# A nanobody against a gp53-like domain-containing protein

## The starting design

The target was a gp53-like domain-containing protein from Enterobacteriaceae, and its sequence may represent a single domain.

Target sequence: MMPVSRYLCIFINVGLQYSISEPDTETVVYTLPGGYKLMAFNRLVNNSTAVGTGVTTHITFPQAFPSRLIAVFATKKNYVQAVVSCENQSLTGFDAVVTLITTIAGGITSTRAMFFAIGK

Starting nanobody (VHH), 117 residues: QVQLVESGGGLVQSGDSLRLSCTASGRTSGLGVMGWYRQAPGKRRELVADIDSRGDTLYADSVKGRFTISRDNTKDTVYLQMNSLKPEDTAVYYCNADPGVSPLEYWGKGTQVTVSS

Here is the predicted structure of the unmutated complex.
């Protein structure tokens, strides 16, 4: 066991202290030292065509947080200007509420938003 | 660097079908959203349809039920099947690729679709 114990110490000292998961091009999950996770992901969200009407989409995190959600942030990706609120947060997901600031051409009722979440 | 090349445009009559293709070349790994925009004379460029690497699709209301977007990730190619074409669909159709969680996006040169009544 003495040679194995030395190799384990060397392996830890080389600093394999994080991992990256990219299950698709819309999703990145970093697992960091201390058990923290950072998640960046893009998802379709529902929206009305009327300014000021909030529409809710449930968003599931790419991976569940084991114990603590610290924060989740959202913004619209393109095509329409809107406010996105992240409500009813849990370890597995949250509700994205999308409210248009400008009208949307073409009657489009689903667009993309960008999300960032941190927890452990 | 990614280059997008569209094909399949042309002149057709009202009620006809066309299939547009767009093939990406270069550093194509990690392309997230691919799709189609169109611009008619005197109008702003508008989204027609897109599809992400998860297979989730988005359509403009004016084309729902008539147009179908699909994607072959093995060929880095996106397709737009356009059925029941109307004169209002006359435009230059542009392919677009957005690498997802990256700020860069790419555009093709466009292909003309003309629908006569």
């Amino acid at each position: 066991m003495m040679p194995v114990s030395r190799y384990l110490c060397i392996f830890i000292n080389v600093g394999l202290q994080y991992s990256i998961s990219e299950p698709d091009t819309e999703t990145v999950v970093y697992t960091l030292p201390g058990g923290y996770k950072l998640m960046a992901f893009n998802r379709l969200v529902n929206n009305s065509t009327a300014v000021g009407t909030g529409v809710t989409t449930h968003i599931t995190f790419p991976q569940a947080f084991p114990s603590r959600l610290i924060a989740v942030f959202a913004t619209k990706k393109n095509y329409v200007q809107a406010v996105v609120s992240c409500e009813n947060q849990s370890l597995t997901g949250f509700d994205a509420v999308v409210t248009l600031i400008t009208t949307i051409a073409g009657g489009i009722t689903s667009t993309r938003a960008m999300f960032f979440a941190i927890g452990k | 660097q990614v280059q997008l090349v569209e094909s399949g445009g042309g002149l057709v009559q009202s009620g006809d079908s066309l299939r547009l293709s767009c093939t990406a070349s270069g550093r194509t790994s990690g392309l997230g959203v691919m799709g189609w925009y169109r611009q008619a004379p005197g109008k702003r460029r508008e989204l027609v349809a897109d599809i992400d690497s998860r297979g989730d699709t988005l359509y403009a209301d004016s084309v729902k039920g008539r147009f179908t977007i699909s994607r072959d990730n093995t060929k880095d190619t996106v397709y737009l099947q356009m059925n029941s074409l109307k004169p209002e669909d006359t435009a230059v159709y542009y392919c677009n690729a957005d690498p997802g969680v990256s700020p860069l996006e790419y555009w093709g040169k466009g292909t003309q679709v003309t629908v006569s009544s």

Residues are numbered sequentially along each chain, not by an antibody numbering scheme. All structures were computed, and every reported effect rests on how a prediction model rated the interface, not on measurement.

In the starting model, the nanobody's CDR2 loop made most of the contacts. Its Asp50 and Asp52 formed salt bridges with target Arg112, while Ser53 and Arg54 met the target loop running from Asp24 to Glu26. Binder Asp56 and Leu58 lay against target Leu44, and Val33 of CDR1 against target Arg112. From CDR3, Asp98 and Gly100 engaged target Lys77. The framework also took part, with Leu47 beside target Tyr79 and Ile108, and Asp61 beside target Gly106 and Gly107.

## Along CDR2

Round 1 made Leu58Val in CDR2, which was predicted to improve binding. Leucine had contacted target Leu44, Ile108, Ser110 and Thr111, whereas the shorter valine met only Ser110. The lost contacts do not explain the gain, though valine's preference for extended backbone may have suited this position. The substitution entered the running best.

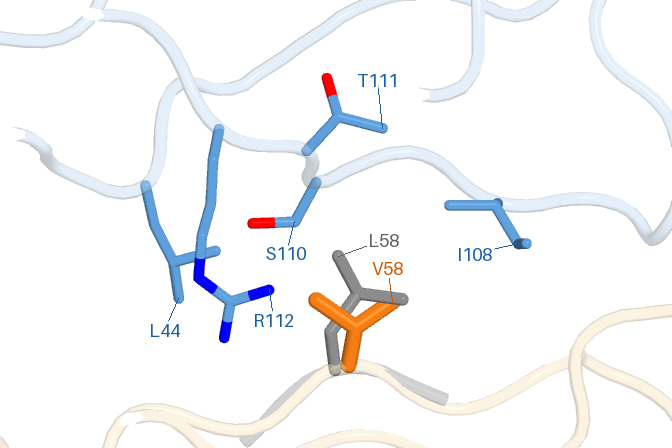
Leu58Val near target Leu44, Ile108, Ser110, Thr111 and Arg112, with the old side chain gray, the new one orange and the target's residues blue. Each close-up shows one of several predicted models, with close polar atoms joined by dashes; the text goes by what most predictions agree on, which may be fewer bonds.

In round 2, Arg54Tyr, also in CDR2, was predicted to impair binding. Arginine had formed a salt bridge with target Asp24 and rested against Glu26 and Arg43, despite sharing the latter's charge. The tyrosine variant could not be placed reliably, so its contacts were unknown. Losing a positive charge beside an acidic loop may have been the cost, and arginine stayed.

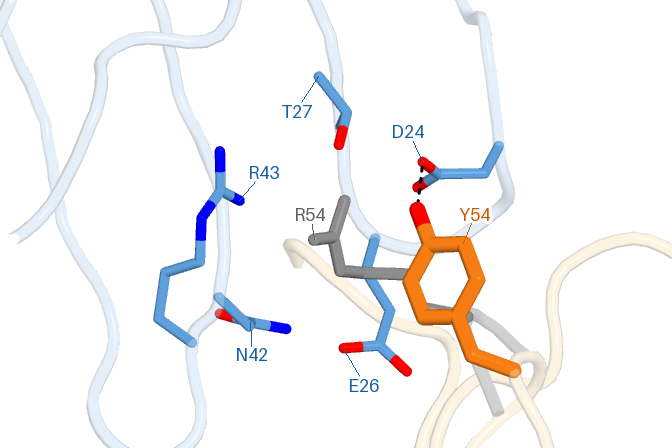
Arg54Tyr with target Asp24, Glu26, Thr27, Asn42 and Arg43.

Asp50Gly, at the start of CDR2, followed in round 3 and was predicted to impair binding severely. Glycine removed the carboxylate that had paired with target Arg112, and the model no longer settled on a trustworthy arrangement of the complex. This suggested that the salt bridge helped anchor the nanobody. Asp50 was retained.

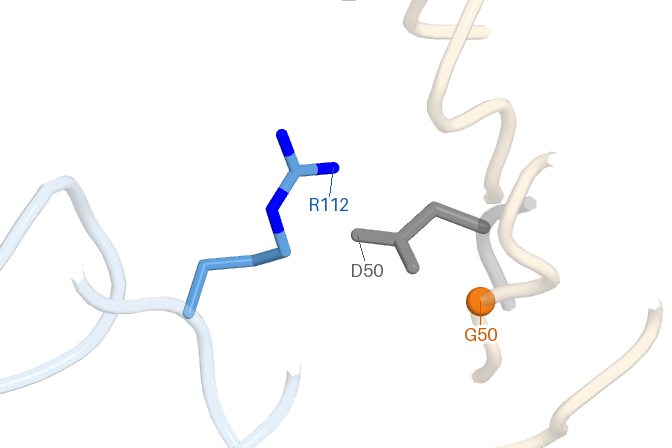
Asp50Gly with target Arg112.

Round 4 tested Ser53Gly in CDR2, and the prediction was for improved binding. Serine had hydrogen bonded to target Thr25, including its backbone, while glycine only grazed Thr25 and Glu26. Binder Leu47 also lost contact with target Ile108. Since bonds were given up, any benefit may have come from glycine's small size and backbone freedom, letting CDR2 settle against the target loop. Gly53 was carried forward.

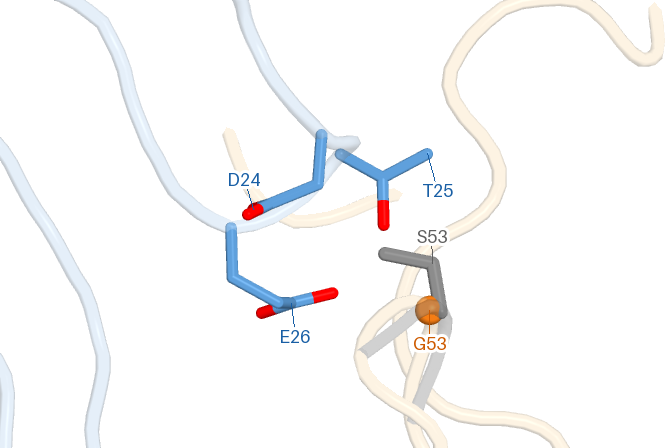
Ser53Gly beside target Asp24, Thr25 and Glu26.

## CDR2 and CDR3 together

Round 5 combined Arg54Tyr/Pro99Val/Ser102Gly across CDR2 and CDR3, and the set was predicted to improve binding. Tyr54 gave up the salt bridge but stayed against target Asp24 and Glu26, and hydrogen bonded to Thr27, Arg43 and the backbone of Asn42. Neither Pro99 nor Ser102 had made a steady contact. Now the Val99 backbone bonded to target Lys77, which Gly102 lightly brushed.

Elsewhere, the binder's backbone bonded to target Thr25 at Leu31, and to Asn42 and Lys77 at Gly100, while binder Asp52 lost its close fit against target Glu26. Replacing proline and adding glycine may have let CDR3 reshape, but no single substitution could be credited. All three joined the running best.

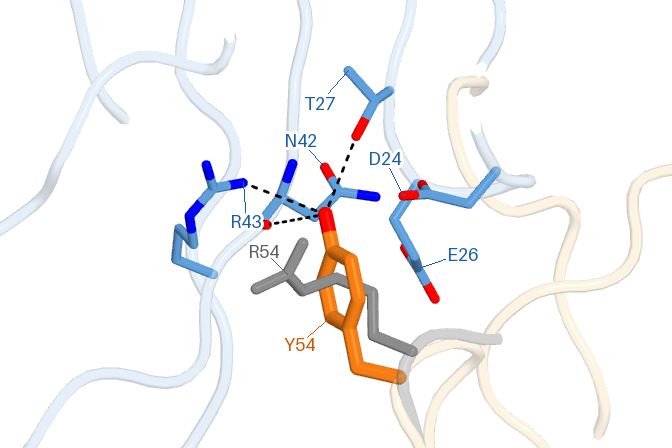
Arg54Tyr, one of the round's substitutions, with target Asp24, Glu26, Thr27, Asn42 and Arg43.

In round 6, Asp50Ser/Val99Ser/Gly100Gln, again spanning CDR2 and CDR3, was predicted to impair binding greatly. The original residues had supplied the salt bridge from position 50 to target Arg112 and backbone bonds from CDR3 to Asn42 and Lys77. No dependable model of the new complex emerged. Losing the Asp50 charge would fit round 3, but the CDR3 changes could also have contributed. None was kept.

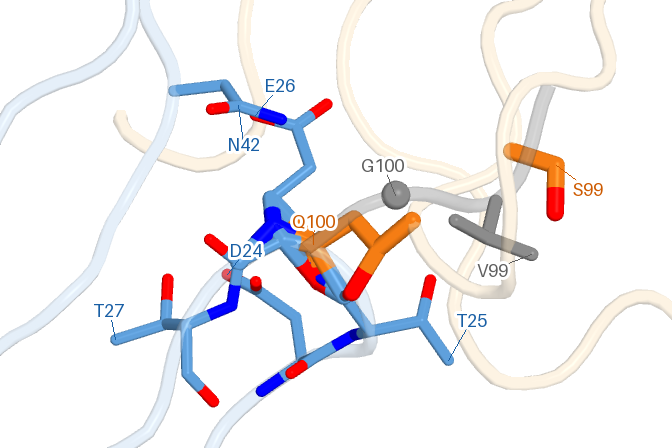
Gly100Gln and Val99Ser with target Asp24, Thr25, Glu26, Thr27 and Asn42.

Asp56Tyr in CDR2, the subject of round 7, left predicted binding essentially unchanged. Both residues hydrogen bonded to target Arg112 through their backbone, which probably explained why such different side chains fared alike. The running best kept Asp56.

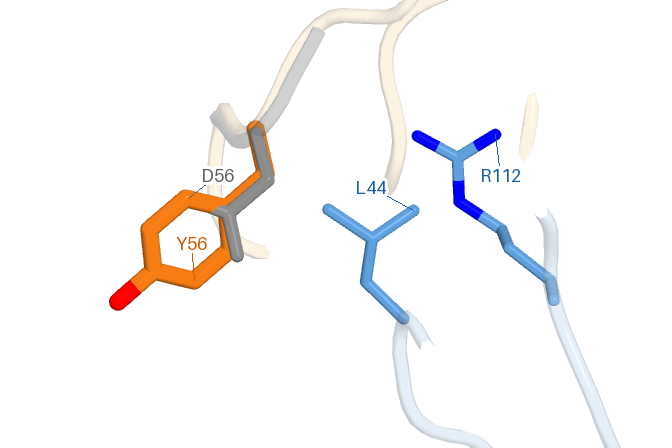
Asp56Tyr with target Leu44 and Arg112.

## The CDR1 edge

Round 8 introduced Leu31Ile in CDR1, and this was predicted to impair binding. The backbone hydrogen bond to target Thr25 was present before and after, so the contacts did not account for the result. Isoleucine branches close to the backbone and may have suited the loop's shape less well. It was discarded.

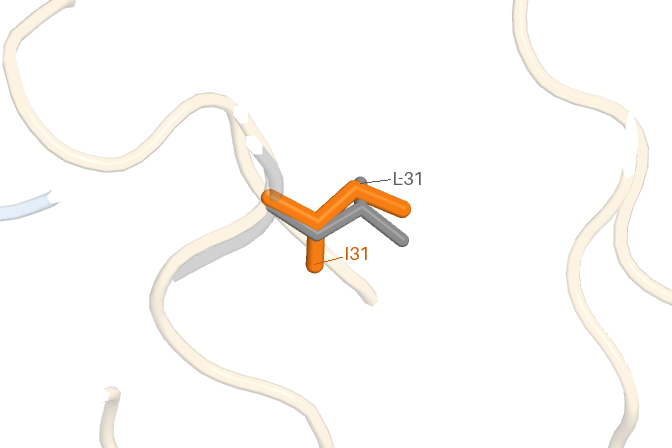
Leu31Ile, with no target residue close enough to be drawn.

At the same position, Leu31Tyr was predicted to improve binding in round 9. Again the only contact was the backbone bond to target Thr25, and the ring added none. Tyrosine, like leucine, lacks isoleucine's early branch, and its ring may have supported the loop from within the nanobody, though this was only an inference. Tyr31 became part of the running best.

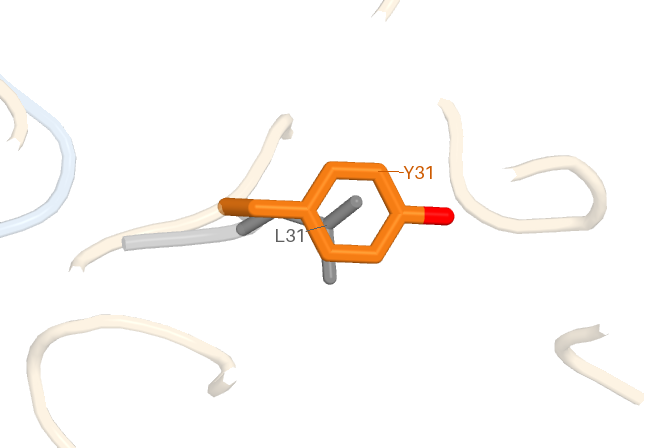
Leu31Tyr, with no target residue near enough to appear.

Round 10 brought Ser29Arg in CDR1, with no appreciable change in predicted binding. Serine had only skimmed target Thr25, while arginine reached Glu22 and formed a salt bridge. A charge pair at the rim may gain little because water competes for both partners. Ser29 remained.

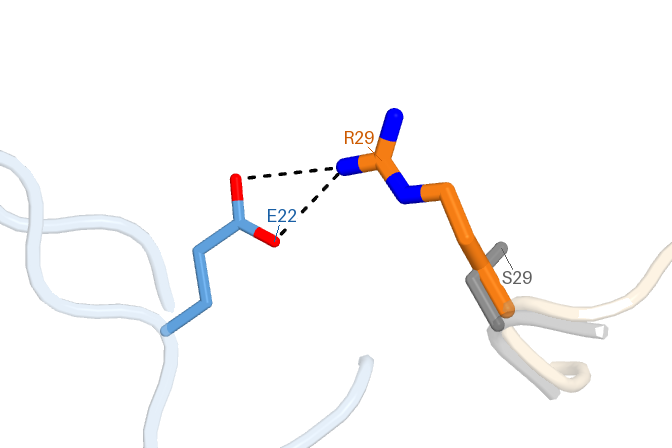
Ser29Arg with target Glu22.

## CDR3 and target Lys77

For Asp98Gln in CDR3, round 11 predicted strongly impaired binding. Aspartate had formed a salt bridge with target Lys77 while sitting near the like-charged Glu26. Glutamine still touched and hydrogen bonded to Lys77, but without a charge. Binder Gly102 gained a backbone bond to that lysine as Gly100 lost one, and binder Val101 lost both its backbone pairing with target Thr25 and its contact with Val28. The charge pair therefore seemed to position the whole loop, and Asp98 stayed.

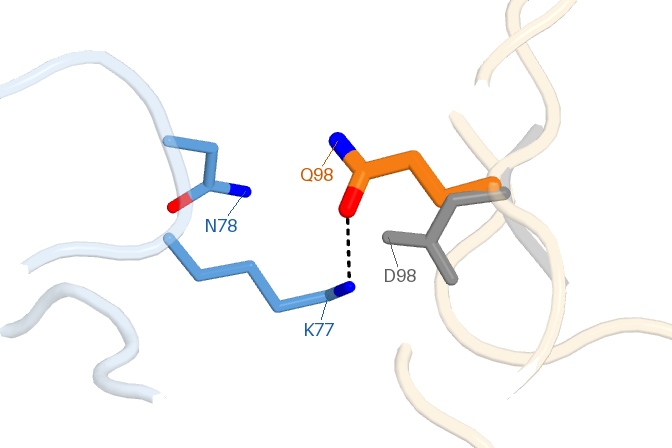
Asp98Gln with target Lys77 and Asn78.

Round 12 made Gly100Pro in CDR3, which was also predicted to impair binding heavily. Glycine's backbone had bonded to target Asn42 and Lys77. Proline kept the Asn42 bond and leaned on Thr25 but lost the Lys77 bond, while binder Leu47 regained target Ile108. Proline's ring restricts the backbone, so it may have strained a loop shape that glycine adopted easily. Gly100 was kept.

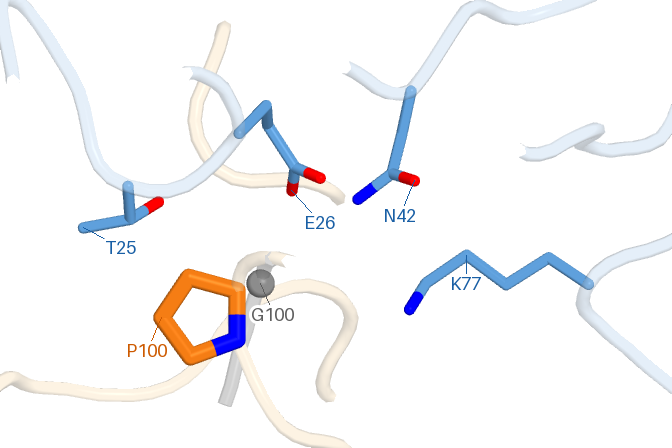
Gly100Pro with target Thr25, Glu26, Asn42 and Lys77.

## Around target Glu26 and Arg112

In round 13, the CDR2 reversion Tyr54Arg was predicted to improve binding. Tyrosine's hydrogen bonds to target Thr27 and Arg43 gave way to the salt bridge with Asp24, and arginine again lay against Glu26 and Arg43. Binder Asp52 recovered its fit against target Glu26, although Gly100 lost its bond to Lys77, which was evidently dispensable.

Arginine had now beaten tyrosine in both direct comparisons, suggesting that complementing the acidic loop outweighed repulsion from target Arg43. The gain in round 5 therefore probably came from the CDR3 pair. Arg54 returned to the running best.

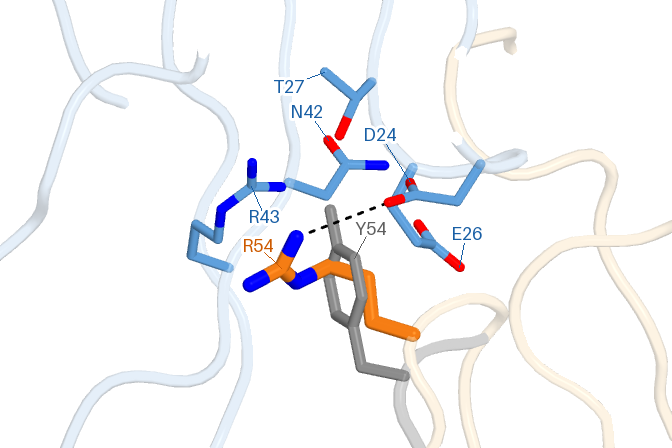
Tyr54Arg with target Asp24, Glu26, Thr27, Asn42 and Arg43.

Round 14 tried Asp52Trp in CDR2, and a large impairment of binding was predicted. Aspartate had sat between target Glu26 and Arg112, forming a salt bridge with the latter. Tryptophan touched both, plus Asn42, Arg43 and Leu44, but could not pair by charge. Binder Asp50 lost its own bridge to Arg112, and Tyr31 and Val33 lost backbone bonds to target Thr25 and Glu26. Binder Asp98 picked up Arg112 and Gly100 regained Lys77, apparently without compensating. The bulky, neutral ring seemed to disturb the polar network and was dropped.

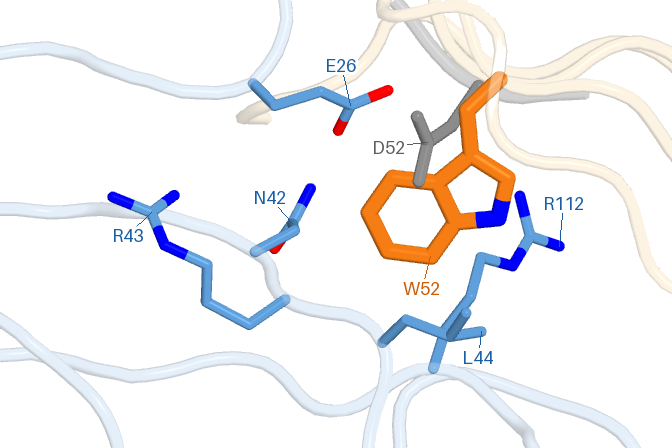
Asp52Trp with target Glu26, Asn42, Arg43, Leu44 and Arg112.

Asp52Gln, in round 15, was likewise predicted to impair binding sharply. Glutamine removed the like-charge pairing with target Glu26 and hydrogen bonded to both Glu26 and Arg112, but the salt bridge was gone. Binder Gly53 lost its backbone bond to Glu26, and Arg54 lost contact with Glu26 and Arg43, though Gly100 regained Lys77. Neutral hydrogen bonds appeared to be a poor replacement for the charge, so Asp52 stayed.

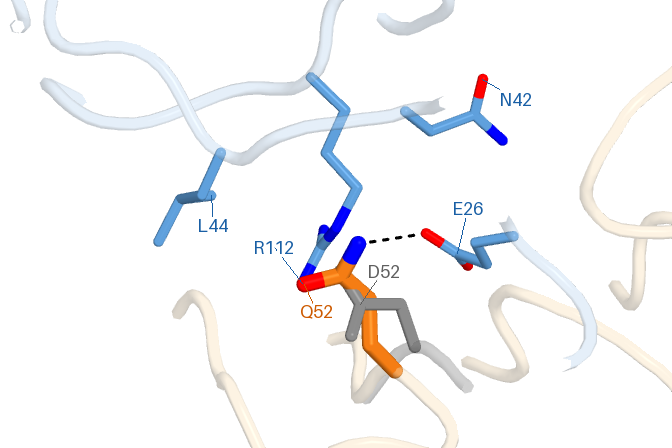
Asp52Gln with target Glu26, Asn42, Leu44 and Arg112.

Round 16 changed all three CDRs with Ser29Arg/Asp52Asn/Val101Tyr, a combination predicted to impair binding greatly. Arg29 again paired with target Glu22. Asn52 hydrogen bonded to target Glu26 but no longer engaged Arg112. Tyr101 kept valine's backbone pairing with target Thr25 and its contacts with Glu26, Thr27 and Val28, adding a bond to Glu22 but losing Ala40. Binder Val33 and Gly53 lost their backbone bonds to Glu26, and Arg54 fitted less closely against Asp24. The missing charge at position 52 would fit the previous two rounds, but its effect was not isolated. The running best was unchanged.

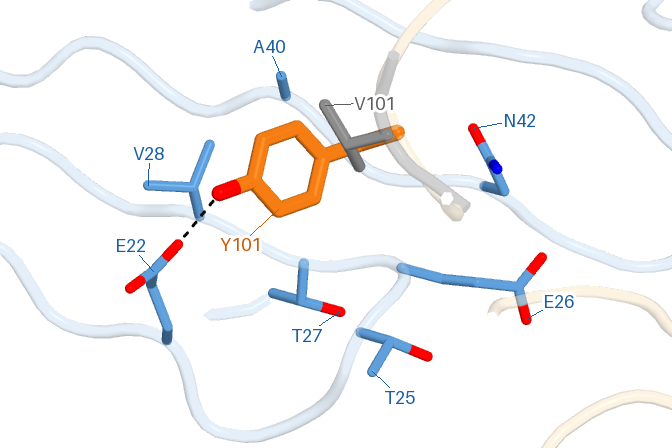
Val101Tyr, one of the round's substitutions, with target Glu22, Thr25, Glu26, Thr27, Val28, Ala40 and Asn42.

## What the target wants from a binder

The best design came from round 13 and differed from the start by Leu31Tyr/Ser53Gly/Leu58Val/Pro99Val/Ser102Gly. It was predicted to bind far better than the starting nanobody, and its interface was modelled with confidence.

Final sequence: QVQLVESGGGLVQSGDSLRLSCTASGRTSGYGVMGWYRQAPGKRRELVADIDGRGDTVYADSVKGRFTISRDNTKDTVYLQMNSLKPEDTAVYYCNADVGVGPLEYWGKGTQVTVSS

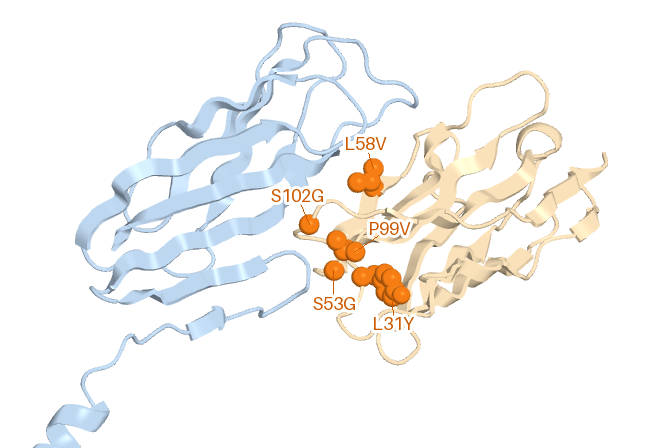
The whole final complex, with the target pale blue, the binder pale orange and the side chains that differ from the start as orange spheres.

Above all, the predictions favored charges matched to the target: binder Asp50 and Asp52 at target Arg112, Asp98 at Lys77, and Arg54 at Asp24. Around these, the binder's backbone bonded to target Thr25 at Tyr31 and Val101, to Glu26 at Val33 and Gly53, and to Asn42 at Gly100. Binder Val101 also lay against target Val28 and Ala40, and framework Leu47 against Tyr79 and Ile108, though neither position was tested alone.

The predictions also favored glycine at 53 and 100, valine over leucine at 58, tyrosine at 31, and Val99 with Gly102 as a pair. The substitutions tried alone at 29 and 56 made little difference. They argued against neutralizing Asp50, Asp52 or Asp98, even with residues that add contacts or hydrogen bonds, and against proline at 100 or isoleucine at 31.